# Changing an antibody Fv against a DUF721 domain-containing protein

Target, a DUF721 domain-containing protein from the Cyanobacteriota/Melainabacteria group: MAEKLGNILDGLNYGIGQTIKVCEQLNLWAGINDDRVKKNTEAVSIRKKVLIVLTSSSAWAQELTFLKVELIKKFNALARCEAIVDIKFSPKLVGDRHA

Starting antibody Fv, numbered sequentially along its heavy (H:) and light (L:) chains: VH: EVQLVQSGAEVKKPGASVKVSCKASGYTFDDYGIHWVRQAPGQGLEWIGYIFPYLGMLTYARKFQGRVTMTADTSTSTVYMELSSLRSEDTAVYYCARFPPGPGLPFRYWGQGTLVTVSS VL: DVQVTQSPSSLSASVGDRVTITCRSSQSLRDSDGINYLSWYLHKPGKAPQLLIYEASNLASGVPDRFSGSGSGTDFTLTISSLQPEDFATYYCQQTGHSSVTFGQGTKVEIK

Predicted starting complex, target first:
């Protein structure tokens, strides 16, 4: 089977096109949150429809995890599709996870 | 130190409502969510729901959806849990509780409990 | 909804015995970073529950090292290596991994 030139060009642009789409979708995170959430969180990637969000503290990661069903709904509403099915909140500077 | 102090015991008739308060101290009230858990006599622990005061956002356990209302008053550092349409099986000790910092961590800080008795 | 089920519901034991309690979740409690959102509590009448183990295997501050937790995903175990008089209580597992909290039904450990 011969691959048409259009298919070759689509393959070459696939990585760049996906990066731009992911960057646009990551920016939607800021659109569904108030200023304090935005200051304490950073959406960094989407992998297999899981939005990865870094938080400034373990407390932020913990509290937002209990809200993720509503946050997923808001995110996908802005995206106008099922862009994500889950959110993973990870603290970026927490070494102390004791109880 | 972190303290959660609850309102006193209540006696209610079936069909009434009860509102239990939980006053927090020893930490920045807005930074942590408050959970409500109950234990009926001879039963295990049962989660009712959660409120995050800073965002005013909340989650109720499915069993209590439609009968529970949680609110927070930042000016007094107090969370309220109101349960309506009370039945005898709602007789329980009601606790407020808070997580320590960190994802996946359990309830470390508990209120002293509030006995709610529902009887004819 | 996530269900967690403990076994056994009760047991009788003597001081010095090794005690094992299991907890099974209807859904995996392990996240993509390998953290298991499963905790264990000790509960005595008239007192608030006391945390023993968090993240399946981490000992909470101030808890004696005779308590240990193991397991991952859906199956978890609490072990008390040598039961002490203060350990006669009801034990609960708890999941927090699905935007909800579920407790097991409890395991009552009674003196023989």
């Amino acid at each position: 089977m011969a691959e048409k030139l259009g298919n070759i060009l689509d393959g070459l642009n696939y990585g760049i096109g996906q990066t731009i789409k992911v960057c646009e979708q990551l920016n939607l995170w800021a659109g569904i949150n108030d200023d304090r959430v935005k200051k304490n969180t950073e959406a960094v990637s989407i992998r297999k429809k899981v939005l990865i969000v870094l938080t400034s503290s373990s407390a932020w990661a913990q509290e937002l995890t209990f809200l993720k069903v509503e946050l997923i709904k808001k995110f996908n509403a802005l995206a106008r599709c099922e862009a994500i099915v889950d959110i993973k909140f990870s603290p970026k500077l927490v070494g102390d996870r004791h109880a | 130190e972190v303290q959660l102090v609850q309102s006193g015991a209540e006696v209610k008739k079936p069909g009434a409502s009860v509102k239990v308060s939980c006053k927090a101290s020893g930490y920045t009230f807005d930074d942590y969510g408050i959970h409500w858990v109950r234990q009926a006599p001879g039963q295990g622990l049962e989660w009712i729901g959660y409120i995050f005061p800073y965002l005013g956002m909340l989650t109720y356990a499915r069993k209590f959806q439609g009968r529970v209302t949680m609110t927070a008053d930042t000016s007094t550092s107090t969370v309220y849990m109101e349960l309506s349409s009370l039945r005898s099986e709602d007789t329980a000790v009601y606790y407020c509780a808070r997580f320590p910092p960190g994802p996946g961590l359990p309830f470390r800080y508990w209120g002293q409990g509030t006995l709610v008795t529902v009887s004819s | 909804d996530v269900q967690v089920t403990q076994s056994p519901s009760s047991l009788s034991a003597s001081v010095g015995d090794r005690v094992t309690i299991t907890c099974r979740s209807s859904q995996s409690l392990r996240d993509s970073d390998g953290i298991n959102y499963l905790s264990w509590y000790l509960h005595k009448p008239g007192k608030a529950p006391q945390l023993l183990i968090y993240e399946a295997s981490n000992l909470a501050s101030g808890v004696p090292d005779r308590f240990s937790g193991s397991g991952s995903g859906t199956d978890f175990t609490l072990t008390i290596s040598s039961l002490q008089p203060e350990d006669f209580a009801t034990y609960y597992c708890q999941q927090t991994g699905h935007s909800s909290v579920t407790f097991g039904q409890g395991t009552k450990v009674e003196i023989k």

All structures and binding effects here were predicted by a model, and experiments might show otherwise.

## Round 1: H:H35K, H:G102S and L:S100V

The prediction for H:H35K, H:G102S and L:S100V put their joint effect on binding as unfavorable. In the starting design, H:H35 in CDR-H1 lay against target F66, which L:S100 in CDR-L3 grazed, while H:G102 in CDR-H3 skimmed target S58, A59 and Q62. The variant could not be placed reliably. A charged lysine beside the nonpolar F66 ring was a plausible cause, though not an isolated one. The starting design remained the baseline.

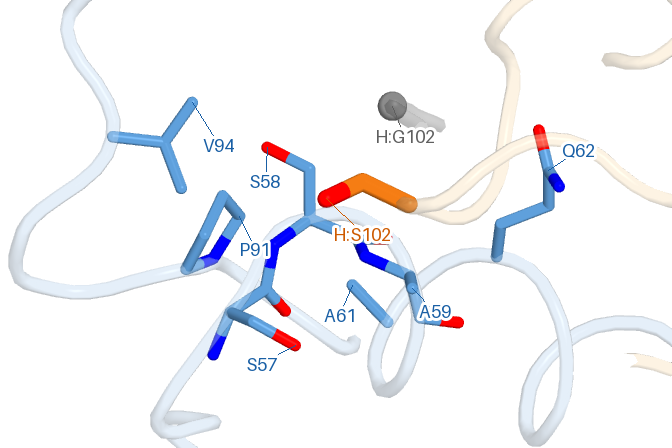
H:G102S overlaid on the baseline pose near target S58, A59 and Q62, with the old residue gray, the new one orange and the target's residues blue. The close-ups each come from a single predicted structure, whose polar contacts are dashed; some don't hold up in repeat predictions, and the text doesn't count them.

## Round 2: H:M57R and L:D33N

All told, the H:M57R and L:D33N variant was predicted to bind more weakly, and it was dropped. H:M57 in CDR-H2 had rested on target L67 and E70, and L:D33 in CDR-L1 had formed a salt bridge with target K88. Arginine brought charge to a partly hydrophobic site, and asparagine lacked the charge the bridge required. Either could have mattered, but no dependable pose emerged.

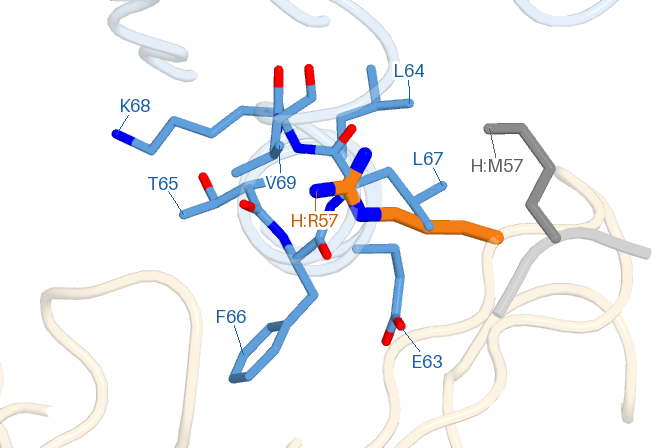
H:M57R overlaid on the baseline pose beside target residues E63 through V69.

## Round 3: L:S32D

After L:S32D, the binder was expected to bind much as before, so the baseline stood. This CDR-L1 serine had only brushed target K88. Aspartate might have paired with that lysine, but it made no lasting target contact. A new hydrogen bond from the H:P103 backbone to target R97 brought no evident benefit.

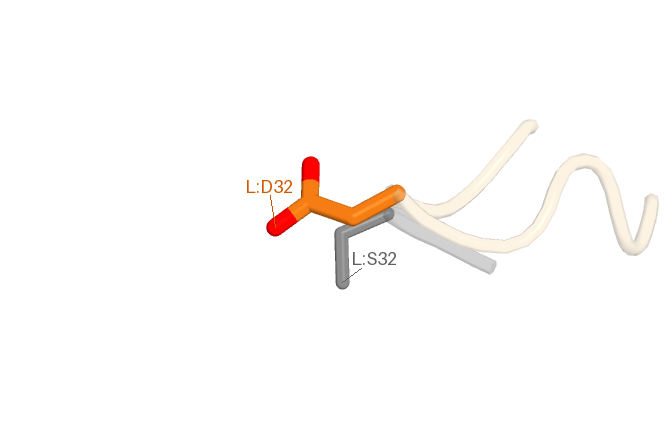
L:S32D, with the old binder overlaid on the new pose and no target residue close enough to draw.

## Round 4: L:V101Y

The binder was modified through L:V101Y, and its predicted affinity fell. L:V101 in CDR-L3 had been one of several residues surrounding target F66. The variant gave no trustworthy pose, perhaps because the much larger tyrosine fitted poorly around that ring. Valine was retained.

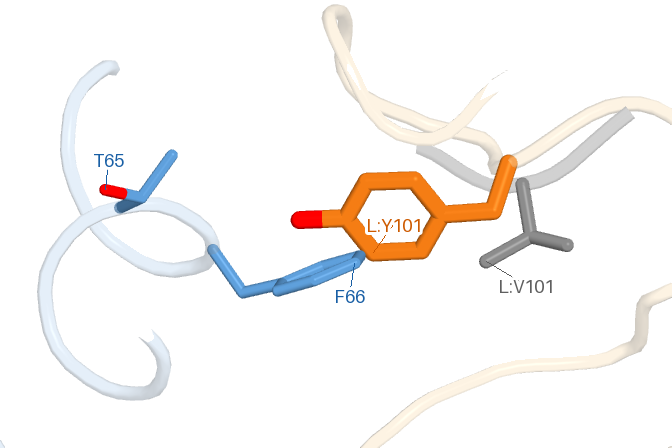
L:V101Y overlaid on the baseline pose beside target T65 and F66.

## Round 5: H:P101H

For H:P101H, the computed effect on binding was essentially null, and the change was not kept. The CDR-H3 proline had grazed target H98. Histidine also reached target S58 and A59, just as lightly, and the H:G102 backbone gained a hydrogen bond to S58. These marginal contacts apparently added little.

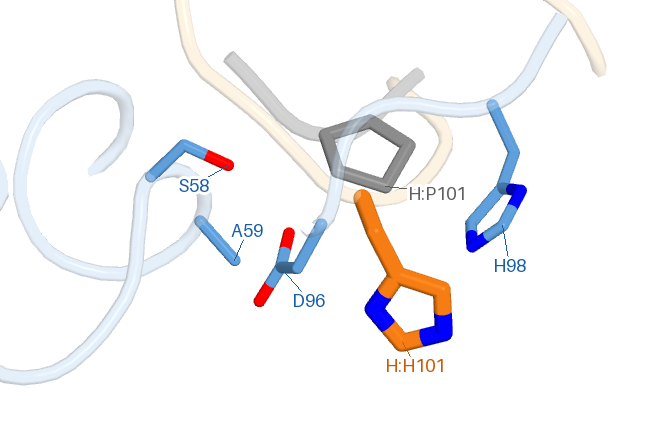
H:P101H with target S58, A59, D96 and H98.

## Round 6: L:S32T

Overall, the L:S32T variant bound about the same in the model, leaving the baseline in place. Threonine kept the hydroxyl and added a methyl group, yet met target K88 as faintly as serine had. Together with round 3, this suggested that the position contributed little.

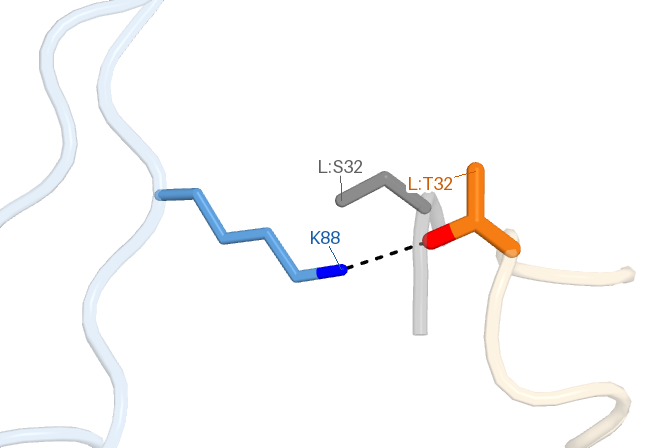
L:S32T beside target K88.

## Round 7: H:P100R and H:P106G

After H:P100R and H:P106G, the binder was predicted to bind tighter, and it became the baseline. Both changes lay in CDR-H3. H:R100 kept the backbone hydrogen bond to target Q62 but gave up proline's contact with target A99. Neither residue at H:106 steadily touched the target.

The pose shifted. H:L55 settled against target R36 and W60, and H:L105 against Q62. The salt bridge from H:D31 to target R36 disappeared, as did hydrogen bonds from H:Y50 to the target E63 backbone and from H:Y54 to target D34. Proline restricts the backbone, so removing two may have let the loop seat differently, but neither change could be credited alone.

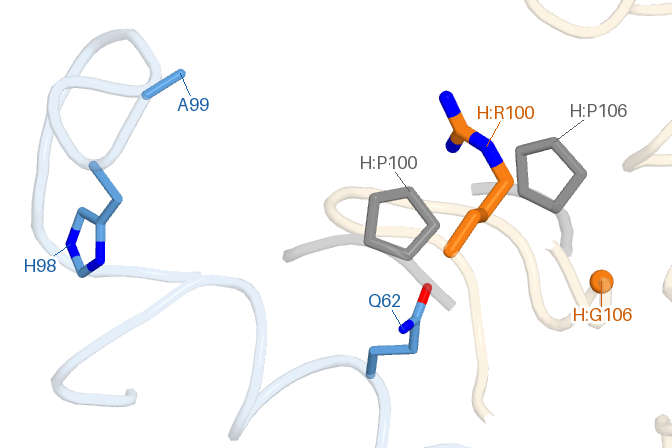
H:P100R and H:P106G with target Q62, H98 and A99.

## Round 8: L:S99W

With L:S99W, the binder's computed affinity dropped, so serine stayed. In the shifted pose, this CDR-L3 serine had hydrogen-bonded to the backbone of target F66, K68 and V69. Tryptophan leaned on K68 and V69 without those bonds, and H:L55 lost its contacts with target R36 and W60. A large ring seemed a poor trade for a small hydroxyl able to approach the backbone.

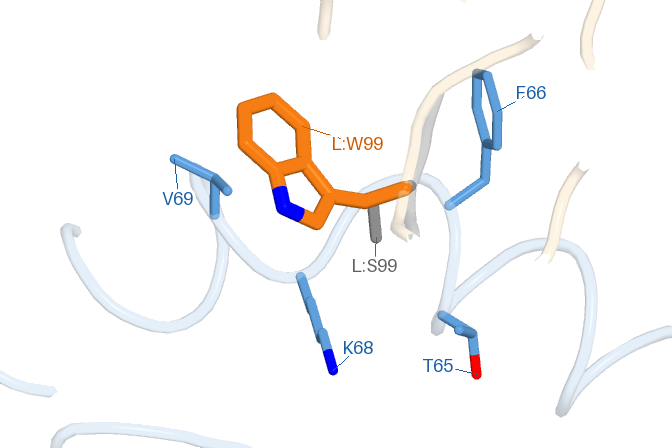
L:S99W near target T65, F66, K68 and V69, with the old binder overlaid on the new pose.

## Round 9: H:Y32R, H:P101L and L:S99K

The prediction for H:Y32R, H:P101L and L:S99K showed about no net effect on binding, and none was carried forward. H:R32 in CDR-H1 preserved tyrosine's contact with target A59 and added a hydrogen bond to target Q62. H:L101 lost proline's faint touch on Q62. L:K99 exchanged serine's backbone bonds for a salt bridge with target E70. Gains and losses may have canceled.

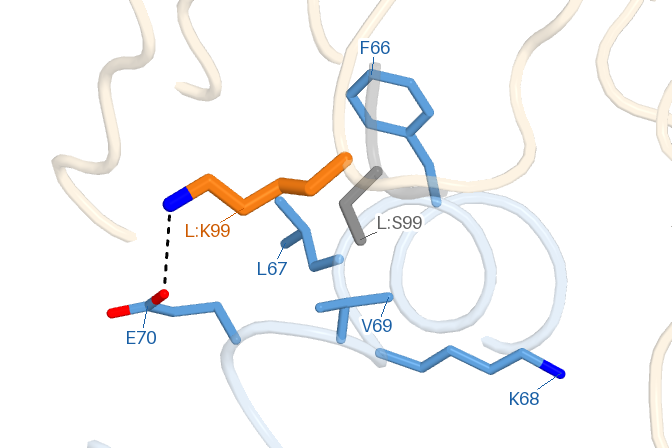
L:S99K with target residues F66 through E70.

## Round 10: H:P101D

All told, the H:P101D variant was modelled as binding more strongly, and it became the baseline. Proline had only skimmed target Q62, and aspartate had no stable target contact, so the contacts did not explain the gain. Histidine and leucine here, the latter alongside other changes, had brought no improvement. That pointed to something particular to aspartate, perhaps its charge or its effect on loop shape.

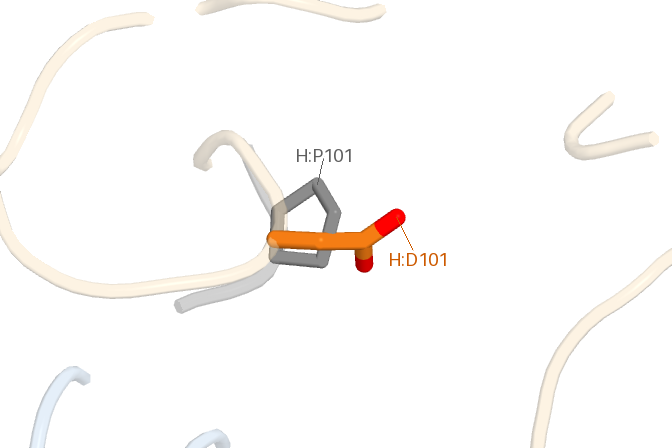
H:P101D, with no target residue close enough to draw.

## Round 11: H:Y54A

After H:Y54A, the binder was expected to bind tighter, and the change joined the baseline. Like tyrosine, alanine at this CDR-H2 position touched target R36 and W60 and hydrogen-bonded to R36 through its backbone. Neighboring H:L55 gained a contact with target N33. The ring appeared dispensable in this setting, and removing it may have helped the loop settle.

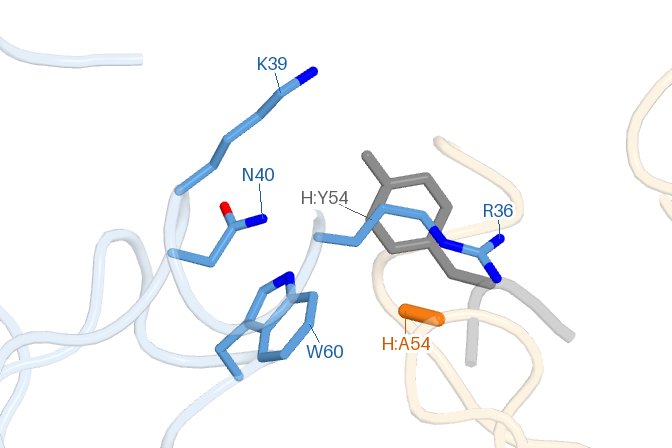
H:Y54A with target R36, K39, N40 and W60.

## Round 12: H:H35Q and H:A54Q

The binder was altered through H:H35Q and H:A54Q, and its predicted affinity fell, so both were discarded. H:Q35 only grazed target F66, where histidine had pressed against it. H:Q54 still touched target R36 and W60 and hydrogen-bonded to R36, though no longer through its backbone. A salt bridge from H:D30 to R36 was lost. Both variants lacking H:H35 had now fared worse, suggesting that its flat ring suited F66, although neither tested it alone.

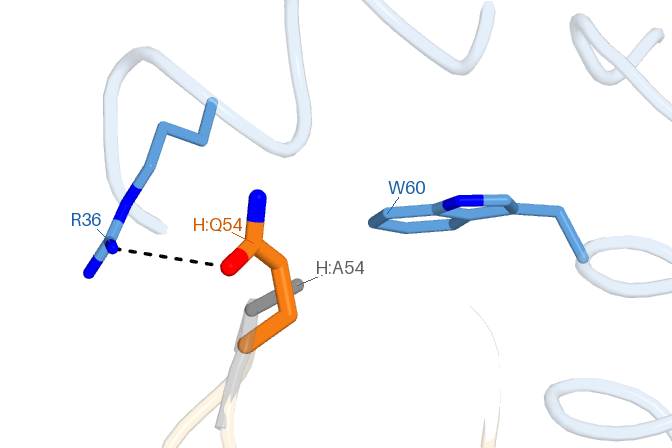
H:A54Q with target R36 and W60.

## Round 13: H:T59F and L:V101Y

For H:T59F with L:V101Y, the computed effect on binding was strongly unfavorable, and the baseline held. Threonine in CDR-H2 had scarcely reached target L67, whereas H:F59 lay against L67 and E70. L:Y101 kept valine's contact with target F66 and added a hydrogen bond to its backbone. Elsewhere, however, H:D31 lost its hydrogen bond to target W60, and H:A54 no longer nestled against target R36 and W60.

Extra bulk on one side of the interface may have disturbed the other, so new local contacts were a poor guide to the outcome. L:V101Y had already been unfavorable alone, while the share of H:T59F remained unknown.

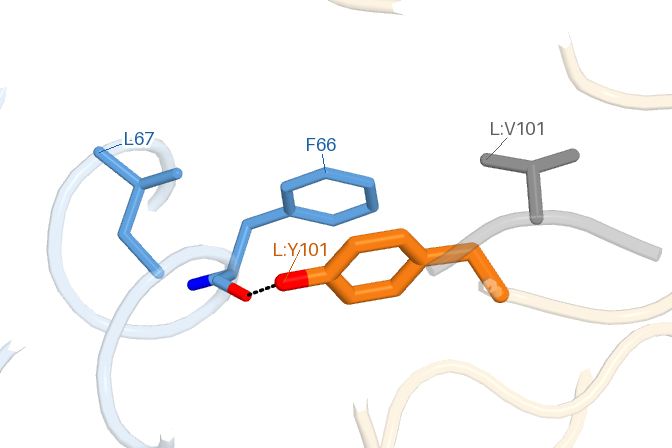
L:V101Y with target F66 and L67.

## Round 14: H:G102N and L:T96Y

On balance, the H:G102N and L:T96Y variant was predicted to bind more weakly, and it was set aside. H:G102 had hydrogen-bonded to target Q62 through its backbone, while asparagine made no persistent contact. In CDR-L3, L:Y96 only brushed target F66, on which the smaller threonine had rested. H:A54 also lost contacts with target R36, and H:F99 with target E63. Glycine's flexibility may have helped CDR-H3 reach Q62, but the two changes were not separated.

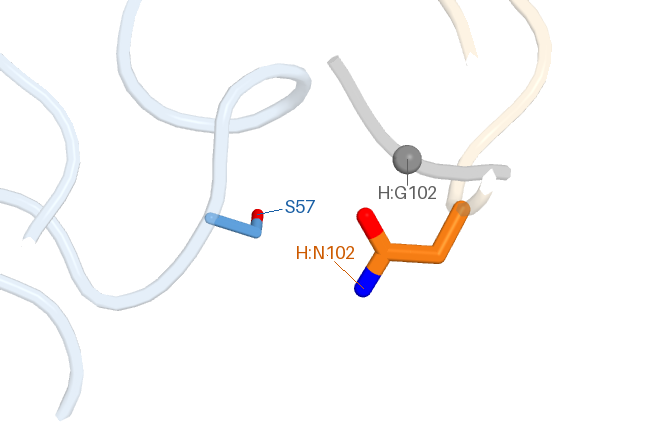
H:G102N near target S57, with the old binder overlaid on the new pose.

## Round 15: H:A54Y, H:P103R and H:L105F

After H:A54Y, H:P103R and H:L105F, the binder was predicted to bind tighter, and all three entered the baseline. The restored H:Y54 made the same contacts as alanine, and H:R103 in CDR-H3 grazed target Q62 as proline had. H:F105 kept leucine's contacts with target Q62 and F66, reached target T65, and hydrogen-bonded to Q62 through its backbone.

The salt bridge from H:D30 to target R36 was lost, along with the packing of H:L55 against target N33 and L:T96 against F66. Phenylalanine's broader surface offered one explanation for the gain, but no variant isolated it or showed that restoring tyrosine helped.

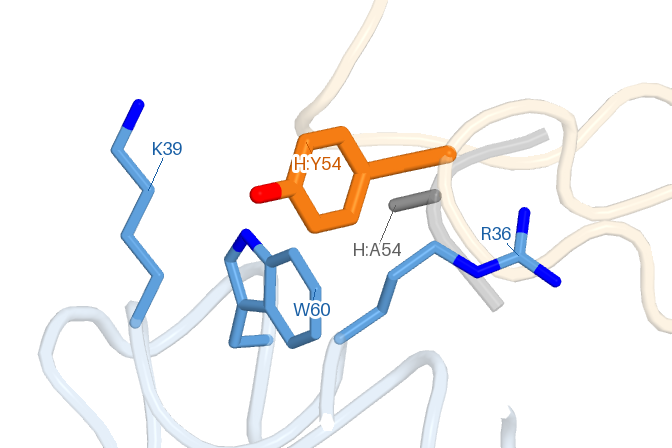
H:A54Y with target R36, K39 and W60.

## The final design and what the target wanted

The round 15 design was the best overall, with a confidently modelled interface and far better predicted binding than the start. Its net changes all lay in CDR-H3: H:P100R, H:P101D, H:P103R, H:L105F and H:P106G.

Final sequence: VH: EVQLVQSGAEVKKPGASVKVSCKASGYTFDDYGIHWVRQAPGQGLEWIGYIFPYLGMLTYARKFQGRVTMTADTSTSTVYMELSSLRSEDTAVYYCARFRDGRGFGFRYWGQGTLVTVSS VL: DVQVTQSPSSLSASVGDRVTITCRSSQSLRDSDGINYLSWYLHKPGKAPQLLIYEASNLASGVPDRFSGSGSGTDFTLTISSLQPEDFATYYCQQTGHSSVTFGQGTKVEIK

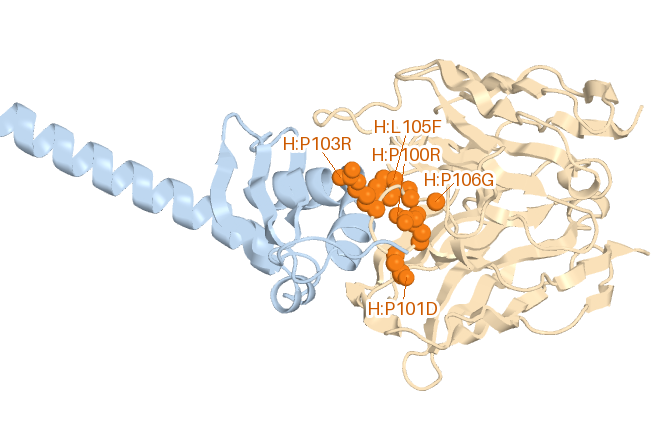
The whole final complex, with the target pale blue, the binder pale orange and the side chains that differ from the start as orange spheres.

The predictions favored a close fit around the target helix bearing W60, Q62, E63, F66 and L67. Target F66 was best served by rings at H:H35, H:Y50, H:F99 and H:F105, with a compact valine at L:101. Target Q62 took hydrogen bonds from the backbone of H:R100, H:G102, H:G104 and H:F105, in a loop that had shed its prolines and carried aspartate at H:101. Target E63 paired with the H:Y50 hydroxyl and the H:G33 backbone.

Around that center, the favored design laid hydrophobic H:F52, H:L55 and H:M57 over target V37, W60, L67 and L71. It kept a small hydroxyl at L:S99 for the target backbone and an acid at L:D33 for target K88. H:54 accommodated alanine or tyrosine, and the changes at L:32 mattered little.

The predictions argued most directly against tyrosine at L:101 and tryptophan at L:99. On the less certain evidence of combined changes, they also discouraged replacing H:H35, H:M57, H:G102 or L:D33, and adding bulky rings at H:59 or L:96.